# A nanobody against a bacterial XRE family regulator

A small, highly charged protein poses an awkward chemical problem. Its polar groups are already well served by water, so a binder has to replace the hydrogen bonds it displaces while finding enough nonpolar surface to bury. Our target is such a protein, an XRE family transcriptional regulator from Lactobacillales, or possibly one domain of it.

Here is the target: MYADKDKIEWLLFESGKSLYEIQKKSGVAATTVADLAHKRSSIERMRFDNAAKLTKLADQLKEEATE

And here is the nanobody we start from: QVQLQESGGGLVAAGGSLRLSCAASGNIFIIRSMGWYRQAPGKERELVASISYLGRTDYADSVKGRFTISRDNAKNTVYLAMASLKPEDTAVYYCAAMAYYYDPDYDDYIPKYIYWGQGTQVTVSS

Here is the predicted structure of the unmutated complex.
Amino acid sequence: MYADKDKIEWLLFESGKSLYEIQKKSGVAATTVADLAHKRSSIERMRFDNAAKLTKLADQLKEEATE
Amino acid sequence: QVQLQESGGGLVAAGGSLRLSCAASGNIFIIRSMGWYRQAPGKERELVASISYLGRTDYADSVKGRFTISRDNAKNTVYLAMASLKPEDTAVYYCAAMAYYYDPDYDDYIPKYIYWGQGTQVTVSS
């Protein structure tokens, strides 16, 4: 799979989703999601597998909104 | 904790222009979005304009084409340029900042406008 910083930023800062929804739907640990959302850690430095999971969730959510 | 300070309000004739400023200080890294709300006497507070962390802007239909929101990231300041002002734009204008808000009922963080300025009066005379 792949990781896309812009999609992750959209997910965390534009999508309107709660942190619980993001952690549950992406499978990324709650503490990892919270640290990114509160800017205690950076998207650029996160593990690739976590970045790919968040990117996949962003793609799924954008697809669900398209009609 | 985030503090917001508005400035730039005042009295202006119809057709005139004003620019509002809102400076953010404190723990500004938690801010996801900033915006301007307004409240006229006897009316509910309404969104006027917002600008997201990524720079995306939204406007109320009543102000599109007349108002422009912008951001200076170096100064942590958001501006609302208001042109072609009408008497119905008369209101108290509030700067607001959105951050993740902890909701203890759901043990969850939700995005919500939770930081507010004191408000600045804009009065447009006919």

Every structure and binding outcome here is computed, not measured. Residues are numbered sequentially along each chain, without an antibody numbering scheme. We compare each mutant with the parent sequence, meaning the best design so far. At the outset, the nanobody has no dependable predicted position on the target.

## The binder's long loop, CDR3

We begin with P111->N, and we would expect this mutant to bind more weakly than the parent sequence. Asparagine frees a backbone that proline restrains, which might loosen the loop. But neither version can be placed reliably, so that is only a guess.

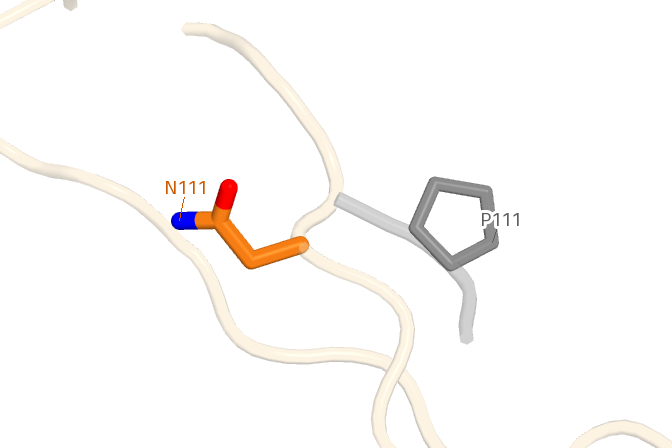
P111->N, with the old binder laid onto the new pose, shows the old side chain in gray and the new in orange, while target residues, blue in these close-ups, are too distant to appear. Here and below, any dashes link polar atoms that lie close in one sampled model; the text goes by what most predictions agree on, which may be fewer bonds.

Set against the parent sequence, Y109->E is predicted to underperform it. A broad aromatic ring gives way to a negative charge that is costly to bury, though we have no trustworthy contacts to say whether that matters.

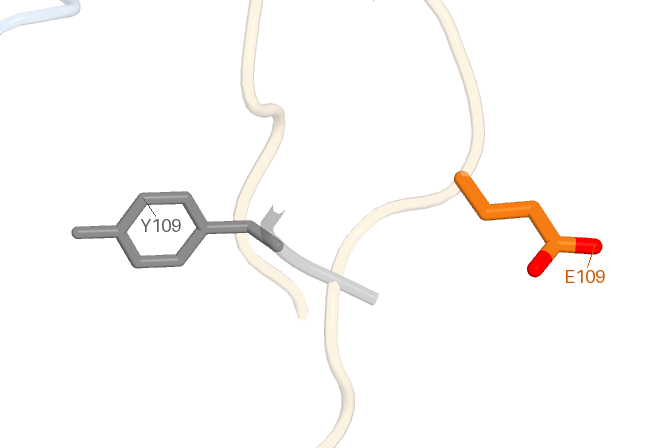
Y109->E, with the old binder laid onto the new pose and no target residue near enough to draw.

## Across CDR1 and CDR2

R32->S, in CDR1, is likely a setback. A long, positive side chain becomes a short, polar one, and the binder's position stays uncertain. Removing the charge is apparently not enough to help.

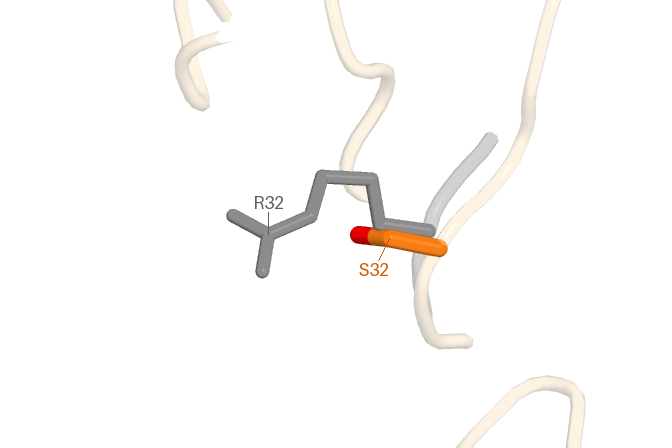
R32->S, with the old binder overlaid on the new pose and no target residue in range.

Consider Y53->R, in CDR2, which is predicted to worsen binding. We trade an aromatic ring for a flexible, positive side chain, and there is no reliable interface from which to read a cause.

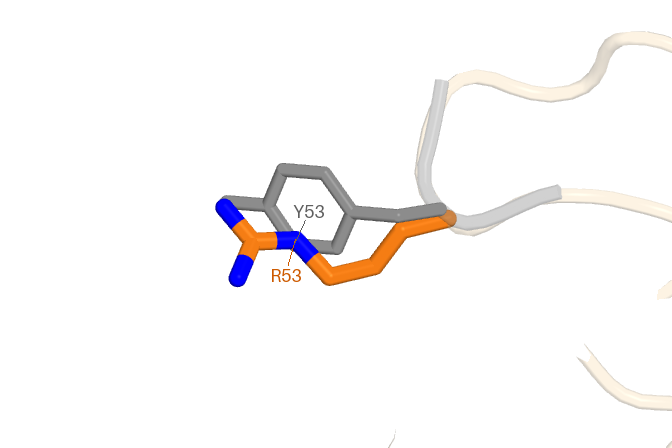
Y53->R, with the old binder superimposed on the new pose and no target residue close by.

With R32->G, we would expect weaker binding than the parent sequence offers. Glycine removes the side chain and makes CDR1 more flexible. This mutant also lacks a settled position, so contacts cannot explain the result.

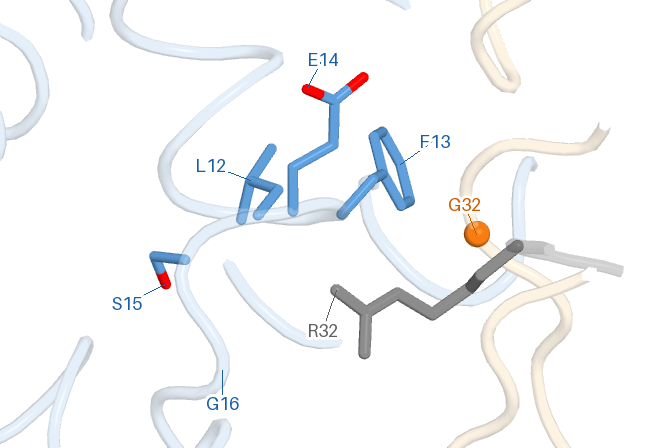
R32->G, shown with target residues L12 through G16.

F29->G, also in CDR1, falls behind the parent sequence in the predictions. Losing the ring could cost packing within the nanobody or against the target. With neither version convincingly placed, we cannot tell.

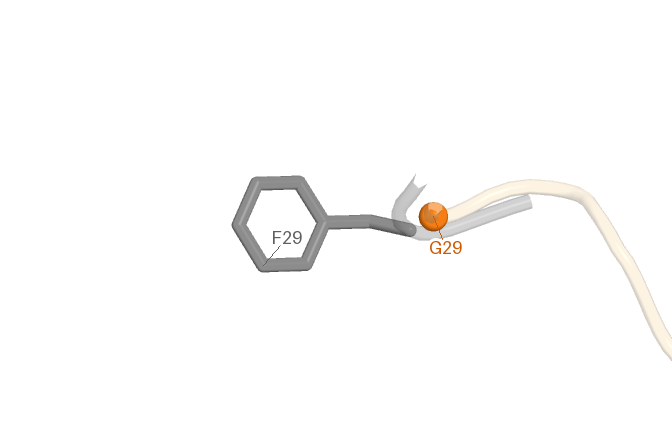
F29->G, with no target residue close enough to show.

R32->L is likely a large improvement. Where the arginine version has no clear placement, this mutant settles onto the target, with binder L32 resting against target F13. Leucine can cover an aromatic ring without burying a charge. Since serine and glycine also remove the charge and both fare worse, we can infer that the nonpolar bulk is what helps. We carry this edit forward in the parent sequence.

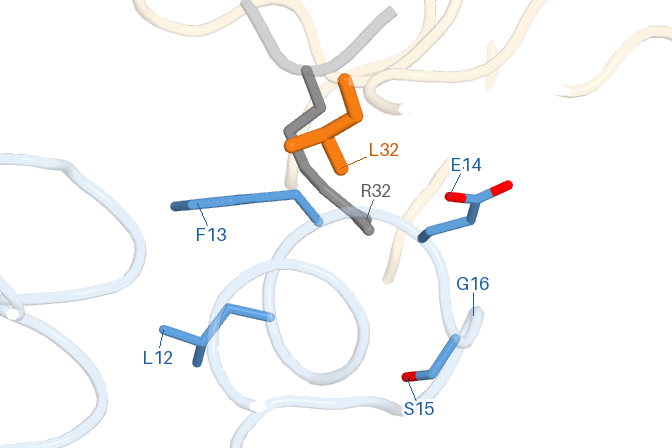
R32->L, shown with target F13 and its neighbors L12, E14, S15 and G16.

Now consider I30->S, two residues away, which is predicted to worsen binding sharply. Binder I30 has no consistent contact with the target, yet with serine the complex becomes uncertain. Direct contacts do not explain this; perhaps isoleucine supports the shape of CDR1.

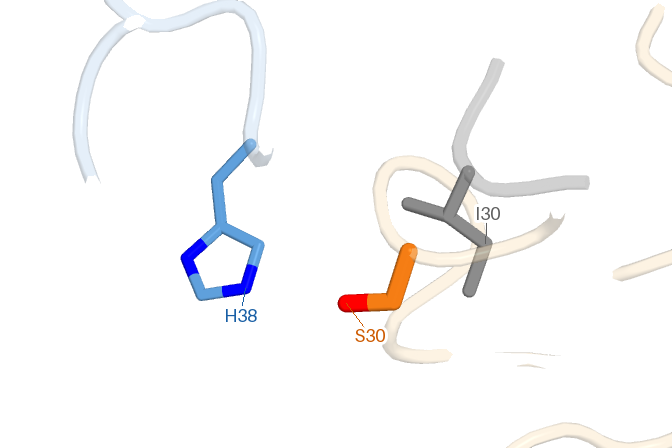
I30->S, shown with target H38.

## Where CDR3 and CDR2 meet the target

We would expect D108->N to bind far more weakly than the parent sequence. Binder D108, in CDR3, hydrogen bonds to target S18 and to the backbone of target Y20, and also lies against Y20. With asparagine, no dependable arrangement remains.

The two side chains are nearly the same size, but the edit removes a negative charge and turns an acceptor oxygen into a donor group. This spot is near the start of a target helix, where exposed backbone NH groups often welcome a carboxylate, so that chemistry probably matters.

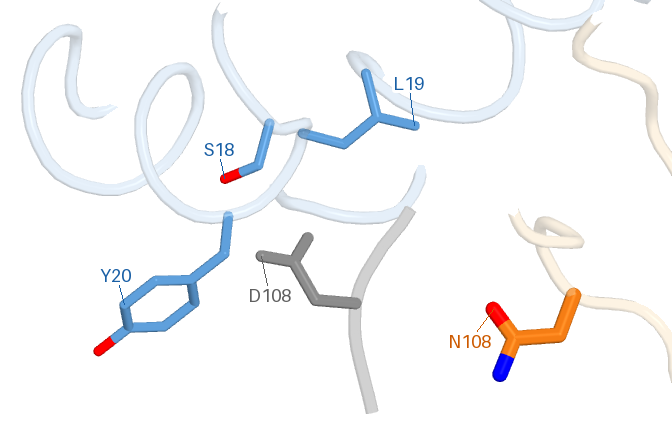
D108->N, laid onto the earlier design's pose beside target S18, L19 and Y20.

Against the parent sequence, Y53->F is predicted to come out behind. In CDR2, the tyrosine touches target E9 and F13, whereas phenylalanine touches target K39. Only a hydroxyl is removed, and the binder still finds a position. The hydroxyl may help orient the ring, although we see no hydrogen bond from it to the target.

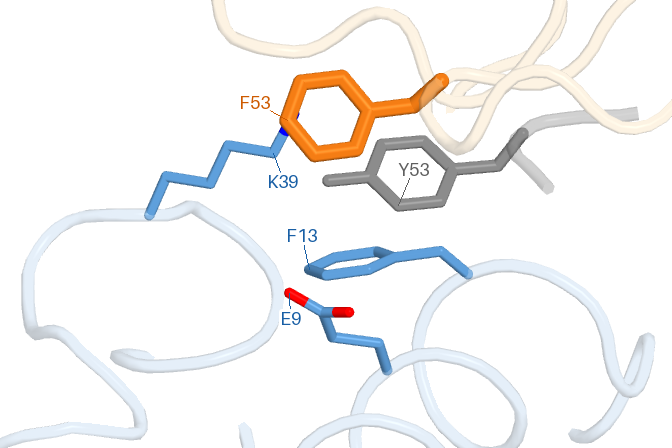
Y53->F, shown with target E9, F13 and K39.

Y100->S, in CDR3, is likely a major setback. Binder Y100 does two jobs: it hydrogen bonds to the backbone of target L12 and nestles against target L19 and A37. The serine mutant cannot be placed with confidence. Serine keeps a hydroxyl, but presumably it can neither reach that backbone nor cover the nonpolar patch.

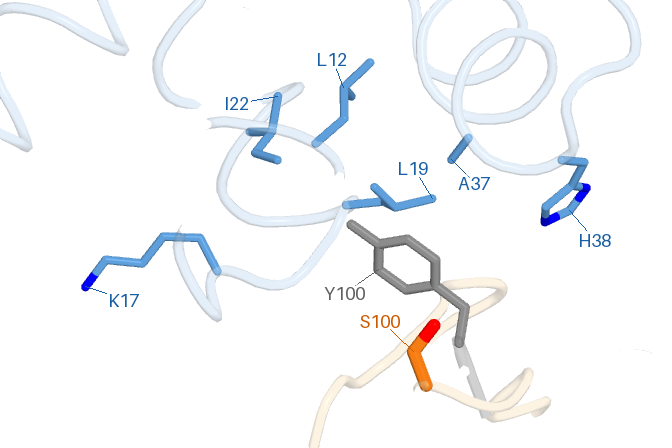
Y100->S, among target L12, K17, L19, I22, A37 and H38.

Take Y53->W, back in CDR2, which is modelled as greatly worsening binding. The tyrosine's contacts with target E9 and F13 give way to an uncertain complex. The larger double ring may not fit here. Together with the phenylalanine mutant, this suggests that being aromatic is not sufficient at position 53.

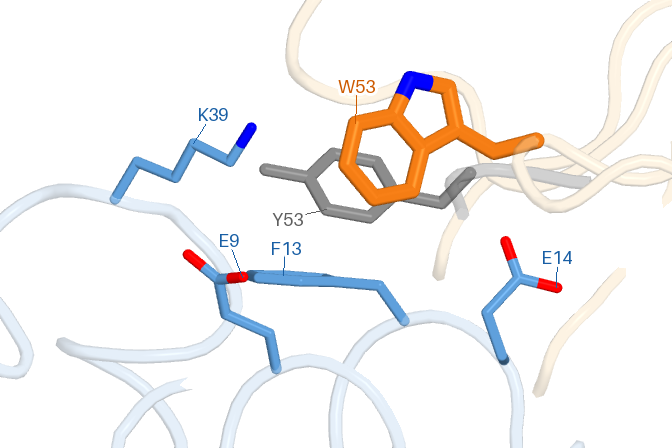
Y53->W, shown with target E9, F13, E14 and K39.

## Around target L19, and across to CDR1

For Y109->K, we would expect much weaker binding than for the parent sequence. Binder Y109 makes a backbone-to-backbone hydrogen bond with target L19 and leans on both L19 and H38. The lysine mutant has no reliable placement. Lysine has the same backbone groups, so the likelier loss is the flat ring, which a slender, charged chain replaces poorly.

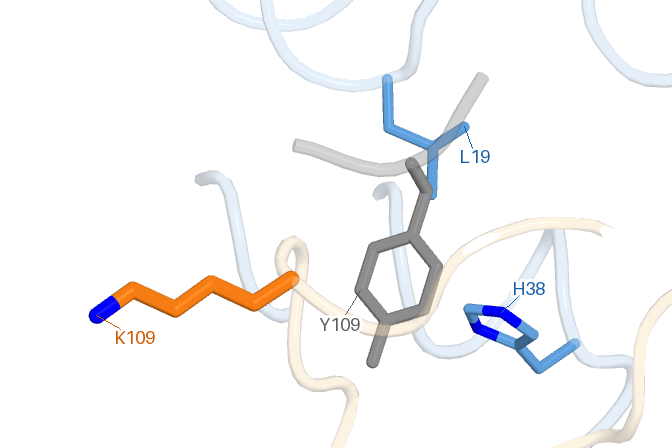
Y109->K, laid onto the earlier design's pose beside target L19 and H38.

P111->H is predicted to trail the parent sequence by a wide margin. Binder P111 sits against G16 and K17 in a target loop, and with histidine the binder's position becomes unclear. A compact, rigid proline may both fit this close approach and brace CDR3, which would also agree with the earlier asparagine result.

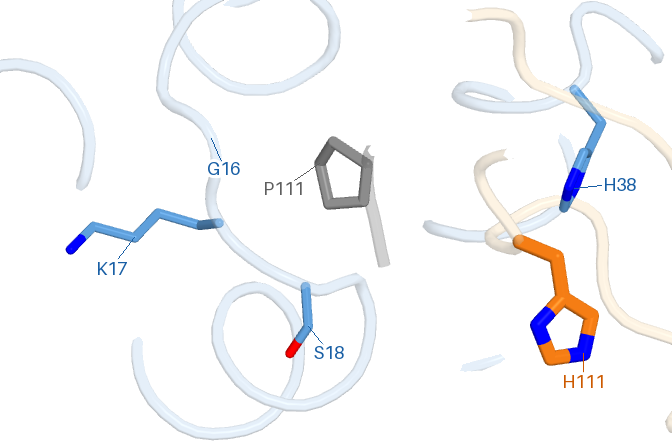
P111->H, overlaid on the earlier design's pose with target G16, K17, S18 and H38.

Y100->G is likely a large step backward. Glycine offers nothing to replace the tyrosine's hydrogen bond to the target L12 backbone or its packing with target L19 and A37, and no convincing complex emerges. As with serine, the inference is that this position needs reach and bulk.

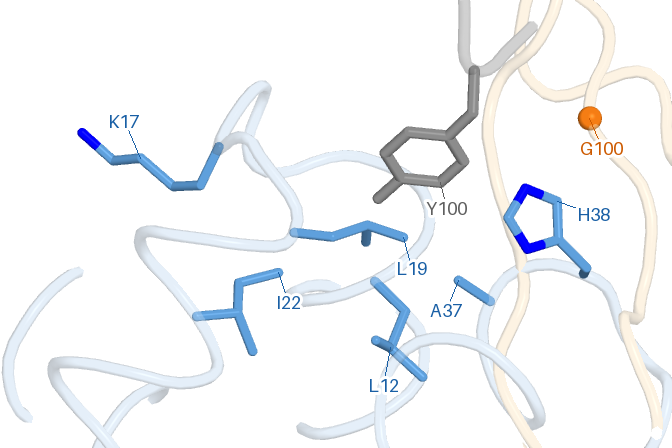
Y100->G, laid onto the earlier design's pose among target L12, K17, L19, I22, A37 and H38.

Consider Y109->W, which is predicted to improve binding greatly. Tryptophan keeps the same partners as tyrosine, with the backbone hydrogen bond to target L19 and the packing against target L19 and H38. Its broader ring plausibly covers them more fully, a reading consistent with the poorer showing of glutamate and lysine here.

CDR2 adjusts as well: the backbone of binder Y53 gains a hydrogen bond to target E14, while binder S52 stops packing against that residue. The contacts cannot tell us how much each change contributes. This edit joins R32->L in the parent sequence.

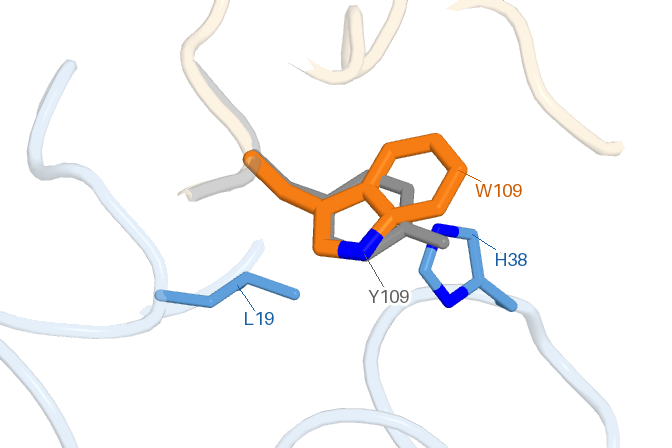
Y109->W, shown with target L19 and H38.

When I30->S is made in this new parent sequence, we would expect far weaker binding. Once again the isoleucine has no lasting target contact, and once again serine leaves the complex uncertain. The gain from CDR3 apparently cannot make up for whatever indirect support I30 gives CDR1.

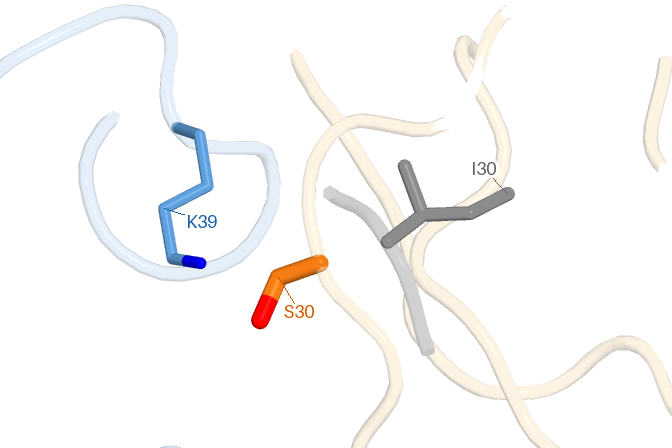
I30->S, laid onto the earlier design's pose with target K39.

## The whole interface

The best design carries R32->L and Y109->W. It is predicted to bind far better than the starting nanobody, and its interface is modelled with confidence.

Here is its sequence: QVQLQESGGGLVAAGGSLRLSCAASGNIFIILSMGWYRQAPGKERELVASISYLGRTDYADSVKGRFTISRDNAKNTVYLAMASLKPEDTAVYYCAAMAYYYDPDYDDWIPKYIYWGQGTQVTVSS

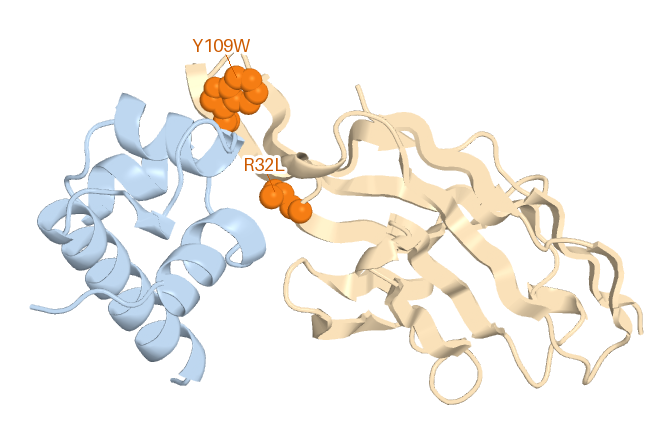
The final complex, with the target pale blue, the binder pale orange, and the side chains from R32->L and Y109->W as orange spheres.

So what does this target want from a binder? The predictions favor nonpolar cover in two places. Around target F13, they favor leucine at binder position 32 and tyrosine at 53. Around target L19, they favor tryptophan at 109, which also meets target H38, and tyrosine at 100, which reaches target A37 and the L12 backbone. Beside these, they prefer a carboxylate at 108 for target S18 and the Y20 backbone, and proline at 111 against target G16 and K17.

Further hydrogen bonds complete the modelled interface, though no edit tests them in isolation. Target E14 engages binder S52 and the backbones of Y53 and L54, with L54 also lying against target W10 and E14. Target K39 engages the backbone of binder F29.

The predictions argue against small side chains at 29, 32 and 100, charged ones at 32, 53 and 109, a neutral amide at 108, a different ring at 53, and giving up the proline at 111. They also favor keeping isoleucine at 30, even though it makes no steady contact of its own.